User: How does this starting nanobody sit on its target, the phosphocarrier protein HPr from Anaerolineaceae?

Target: MKELNIYLNNQSGLHARPAKNFVNFVKEYSSDIAVLHGGKKANGKSLISILTLGVESGSTIKIEITGEDEEAAFSSLKESIEKGLLGE

Starting binder: QVQLQESGGGSVQAGGSLRLSCVASGSTSGIDSMDWYRQAPGKQRELVAGIDRGGSTRYGDFVKGRFTISRDNAKNTVYLQMDSLKPEDTAVYYCAAGEAVTAYIYYIYWGHGTQVTVSS

Advisor: Every structure and binding outcome here is computed, not measured. Numbering is sequential along each chain, not by an antibody scheme.

The binder's CDR3 runs alongside a target strand, with Y104, Y106 and I108 making backbone hydrogen bonds to target N9, Y7 and N5, respectively. Binder V101, T102, I105 and Y107 reach the target helix bearing K78, I81 and E82. This design is the first baseline.

User: Binder I105 touches target L8, N10, I81 and L86, and I108 touches target N5 and Y7. How does I105V+I108L compare?

Advisor: It is predicted to bind comparably, so the baseline stays. The binder shifts: V105 pairs with target Y7's backbone, and L108 has no lasting contact. New framework contacts with target Y7, G38 and T60 may offset lost helix contacts.

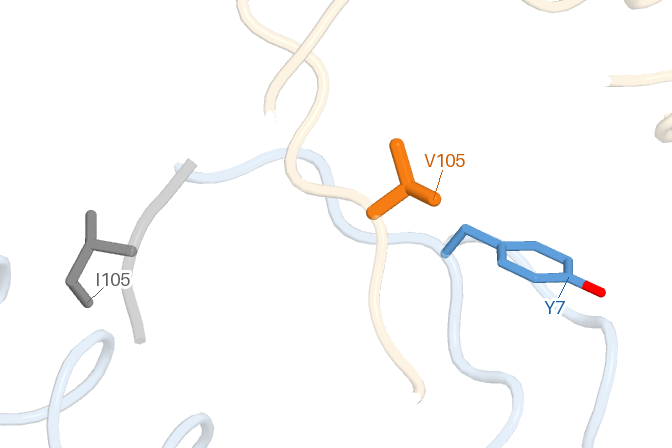
I105V near target Y7, with the old binder overlaid on the new pose, the old side chain gray, the new orange and target residues blue. In every panel, a dashed line is a polar contact in that particular model; the text counts only contacts that most of the models share.

User: Binder Y104 rests against target N10 and E88, and I108 against the strand. Does Y104D+I108Q change the hold?

Advisor: Yes, the modelled hold weakens, and no reliable pose emerges. Aspartate may repel target E88, while glutamine gives up hydrophobic packing.

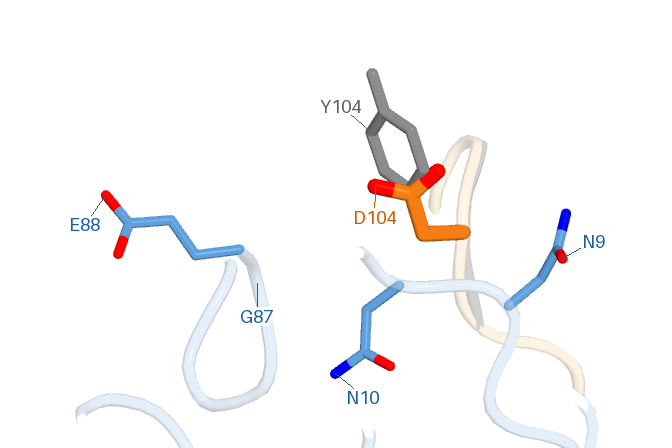
Y104D with target N9, N10, G87 and E88.

User: Binder Y107 touches target L4, I6, K78 and I81. Is Y104G+Y107L, which also alters the contact with target N10 and E88, a step backward?

Advisor: Yes, predicted binding worsens greatly, and the placement is uncertain. Losing both rings probably removes too much contact surface.

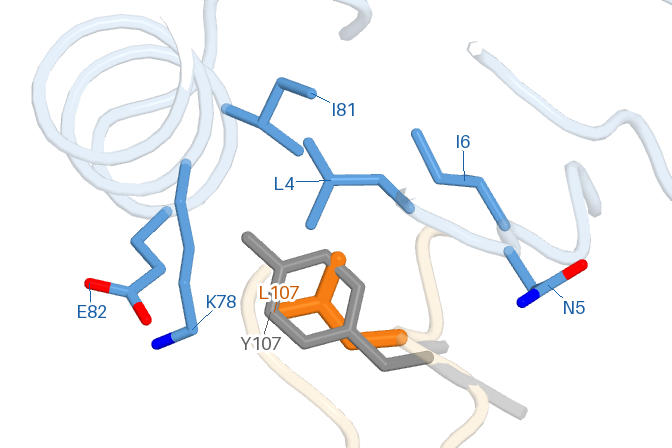
Y107L with target L4, I6, K78 and I81.

User: Binder V101 touches target I81 and E82, and Y106 lies against target Y7. Does V101M+Y106S improve affinity?

Advisor: Yes, predicted affinity improves, making this the baseline. M101 also reaches target K78, and S106 keeps the backbone bond, which needs no ring. Binder I105 and I108 gain target I6, while Y107 loses some contacts. Methionine's reach may help, though neither swap is tested alone.

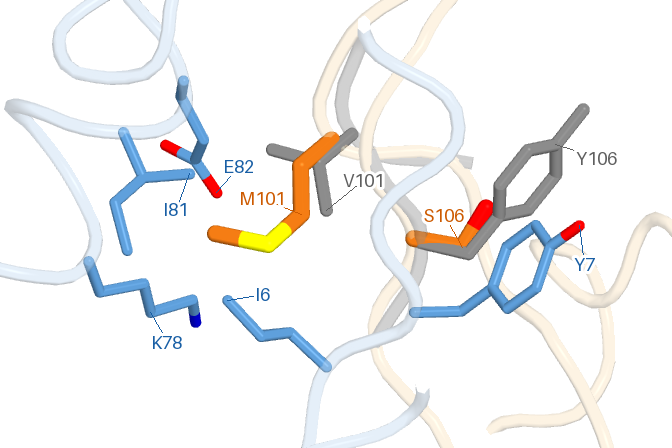
V101M+Y106S with target Y7, K78, I81 and E82.

User: Binder R58 grazes target Y7, and M101 lies along the helix. Would R58L+M101V bind less well?

Advisor: Yes, less well in the prediction. L58 has no stable contact, V101 falls short of target K78, and binder I105 and I108 lose target I6. That fits a benefit from methionine, although R58L could contribute.

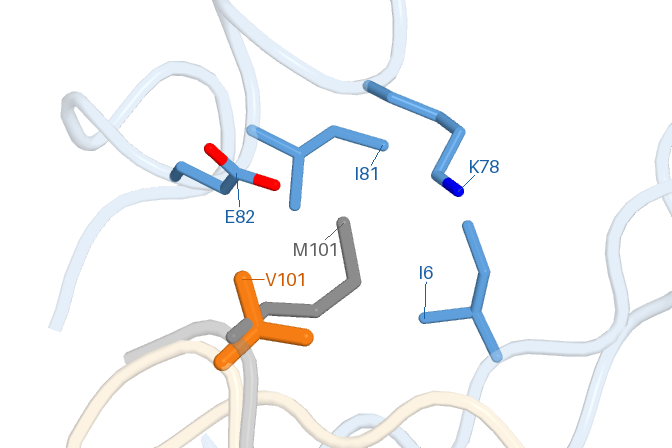
M101V with target K78, I81 and E82.

User: Binder I105 sits among target I6, L8, N10, I81 and L86, and S106 bonds to target Y7. How does I105S+S106G compare?

Advisor: It is predicted to bind far worse, with no dependable pose. Serine likely suits that largely hydrophobic patch poorly, and glycine may loosen the strand.

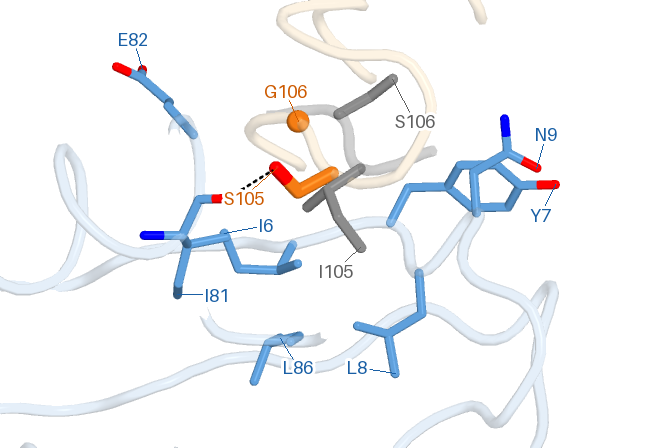
I105S+S106G with target I6, Y7, L8 and I81.

User: Binder T102 touches target E82, and S106 pairs with target Y7. Does T102A+S106G hold differently?

Advisor: Yes, it loses much of its computed hold, and its position is unresolved. The recurrence of S106G casts suspicion on glycine's flexibility, without clearing T102A.

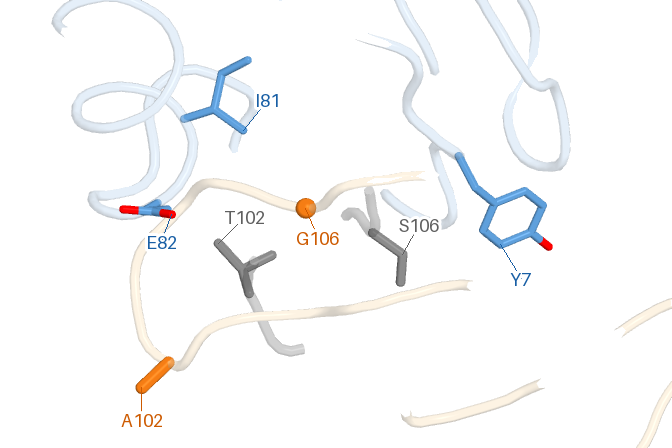
T102A+S106G overlaid on the earlier pose, with target Y7, I81 and E82.

User: Binder I105 still occupies the hydrophobic patch, and I108 touches target N5, I6 and Y7. Is I105V+I108L a step backward on this baseline?

Advisor: No, it is a predicted step forward and becomes the baseline. V105 keeps target I6, L8 and I81, L108 adds target T60, and binder Y104 gains a backbone bond to target N10. This pair was neutral earlier, so its effect apparently depends on having M101, S106 or both.

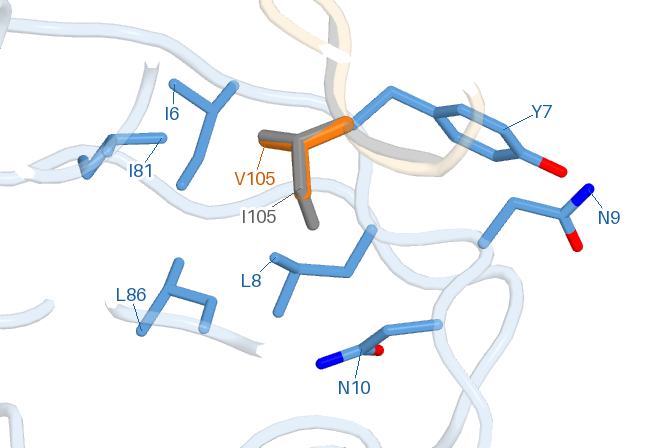
I105V with target I6, L8, N10, I81 and L86.

User: Binder S106 bonds to target Y7, and L108 covers target N5, I6, Y7 and T60. Does S106T+L108S raise affinity?

Advisor: No, computed affinity is far poorer. The binder shifts, T106 hydrogen-bonds to target E82, and S108 only brushes target K78. Both lose their strand pairing, perhaps because serine cannot replace leucine's packing.

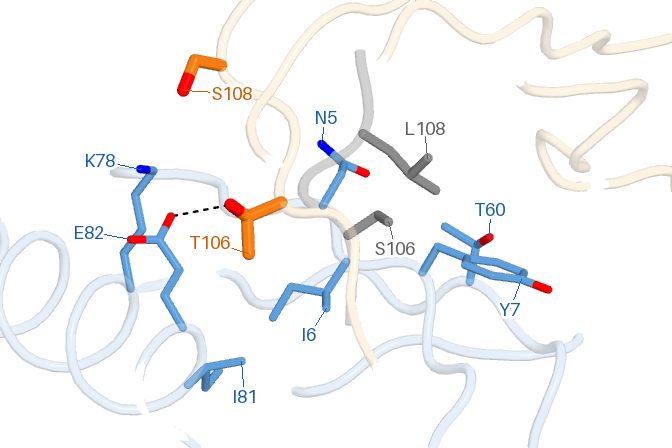
S106T+L108S with target N5, Y7, K78 and E82.

User: Binder Y104 touches target N10 and E88, and Y107 now touches target L4 and K78. Would Y104D+Y107D bind less well?

Advisor: Yes, far less well by prediction, with no trustworthy pose. Short, charged side chains probably pack poorly here and may be repelled by target E82 and E88.

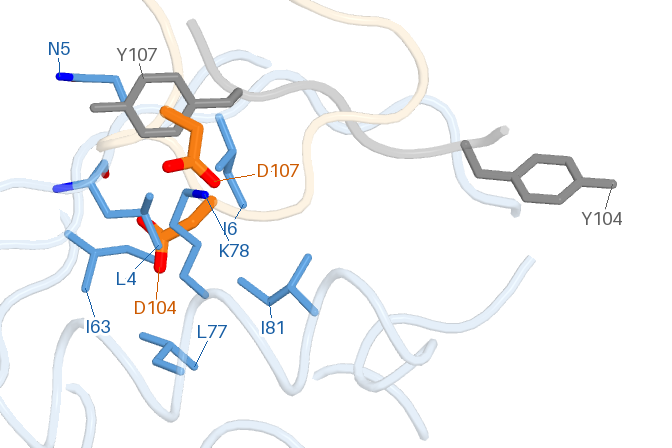
Y104D+Y107D overlaid on the earlier pose, with target L4, K78 and I81.

User: Binder G98 has no regular contact, and Y104 meets target N9, N10 and E88. How does G98L+Y104W compare?

Advisor: It is predicted to bind better and becomes the baseline. L98 reaches target Y7, which L108 releases, W104 keeps tyrosine's partners, and binder Y107 hydrogen-bonds to target E82. Added nonpolar surface from either swap could explain the gain.

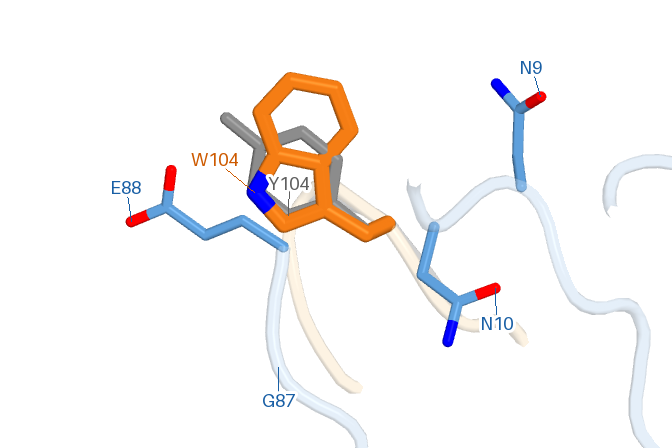
Y104W with target N9, N10, G87 and E88.

User: Binder S106 pairs with target Y7, and Y107 meets target L4, K78 and E82. Does S106N+Y107I alter the hold?

Advisor: Yes, the predicted hold is far weaker, and the pose is doubtful. Isoleucine lacks tyrosine's reach and hydroxyl, and asparagine may suit the strand less.

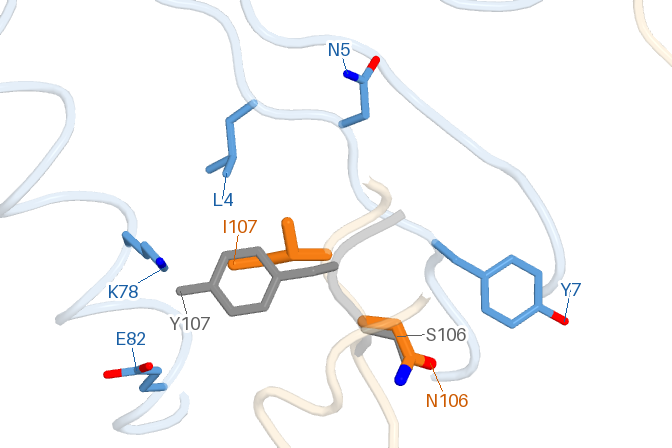
S106N+Y107I with target L4, Y7, K78 and E82.

User: Binder Y107 spans strand and helix, and L108 touches target N5, I6 and T60. Is Y107L+L108G a step backward?

Advisor: Yes, modelled binding worsens sharply, leaving no convincing placement. Shrinking both side chains plausibly strips support from this end of the strand.

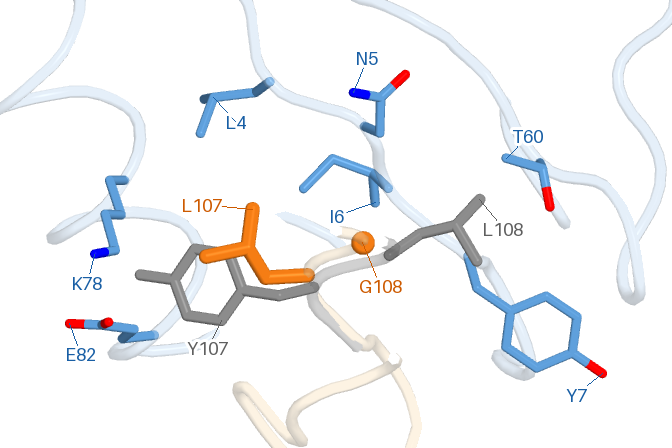
Y107L+L108G with target L4, N5, I6, T60 and E82.

User: Binder D32 has no persistent contact, while L108 lies on the strand and target T60. Does D32Y+L108I give better affinity?

Advisor: Yes, better predicted affinity, so this is the baseline. Y32 skims target Y7, and binder S106 now packs there too. I108 keeps target N5 and I6 but loses T60. These small changes do not clearly explain the gain.

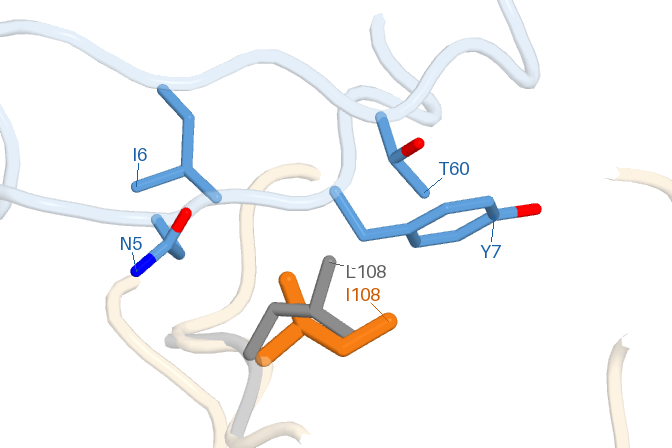
L108I with target N5, I6, Y7 and T60.

User: Binder W104 lies against target N10 and E88, and Y107 bonds to target E82. Would W104G+Y107F bind less well?

Advisor: Yes, it is expected to bind far less well. G104 keeps the backbone bonds but loses its packing. F107 packs more widely yet cannot hydrogen-bond to target E82, and binder M101 loses target K78 and I81. The missing ring or hydroxyl could each matter.

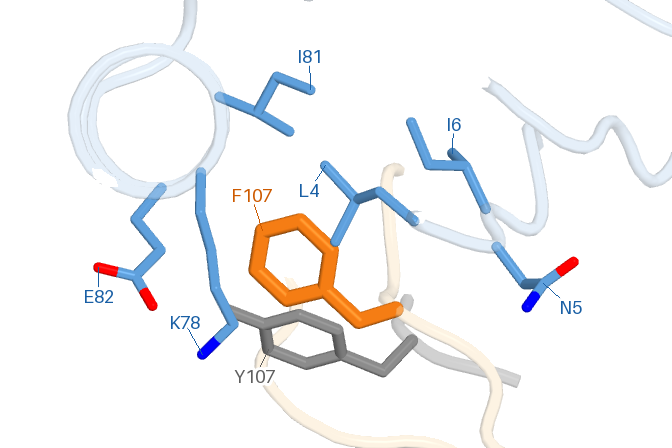
Y107F with target L4, I6, K78, I81 and E82.

User: Binder L98 touches target Y7, and T102 touches target E82. How does L98F+T102I compare?

Advisor: It binds worse in the model. F98 keeps target Y7, but I102 only grazes target I81 through G84, and binder Y107 loses target K78 and E82. The added bulk may disturb the fit against the helix.

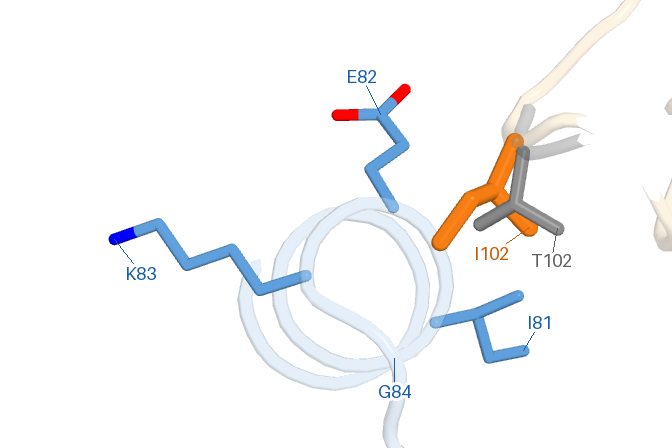
T102I with target I81, E82, K83 and G84.

User: Binder S106 sits against target Y7, and Y107 against target L4, K78 and E82. Does S106G+Y107I hold differently?

Advisor: Yes, its predicted hold drops steeply. G106 keeps only the backbone bond, and I107 touches only target L4. Losing that link to the helix probably hurts, as may glycine's flexibility.

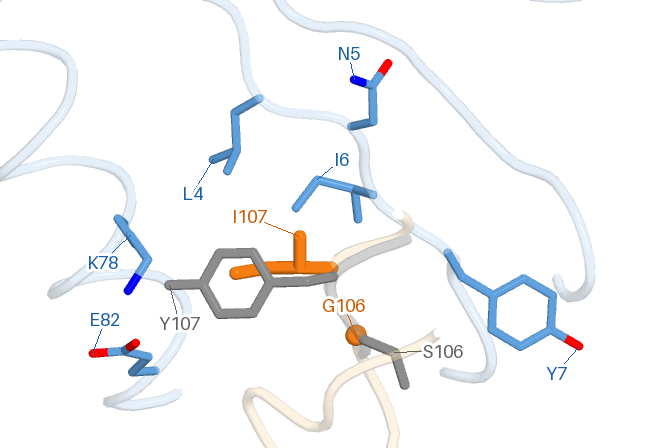
S106G+Y107I with target L4, Y7, K78 and E82.

User: Which design is best overall?

Advisor: The variant carrying D32Y+G98L+V101M+Y104W+I105V+Y106S, with I108 restored. It is predicted to bind far better than the start, with a confidently modelled interface.

Final binder: QVQLQESGGGSVQAGGSLRLSCVASGSTSGIYSMDWYRQAPGKQRELVAGIDRGGSTRYGDFVKGRFTISRDNAKNTVYLQMDSLKPEDTAVYYCAALEAMTAWVSYIYWGHGTQVTVSS

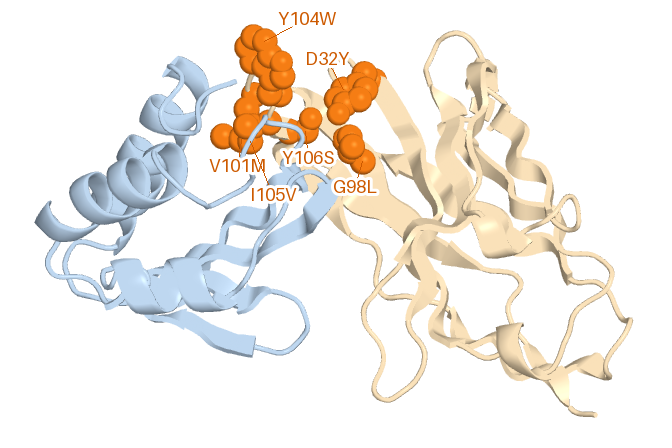
The final complex, with the target pale blue, the binder pale orange and side chains differing from the start as orange spheres.

User: What does this target want from a binder?

Advisor: The predictions favor a CDR3 whose backbone pairs with the target from N5 to N10 while its side chains reach the helix. On the binder, they favor methionine at 101 and threonine at 102 against that helix, a large aromatic at 104 beside target N10 and E88, and tyrosine at 107 linking target L4 to K78 and E82. Branched hydrophobic residues suit 105 and 108, serine suits 106, and leucine at 98 covers target Y7.

They disfavor aspartate or glycine at 104, replacing Y107, glycine at 106, and polar or tiny residues at 105 and 108. Because every swap comes paired with another, each single-position preference remains an inference.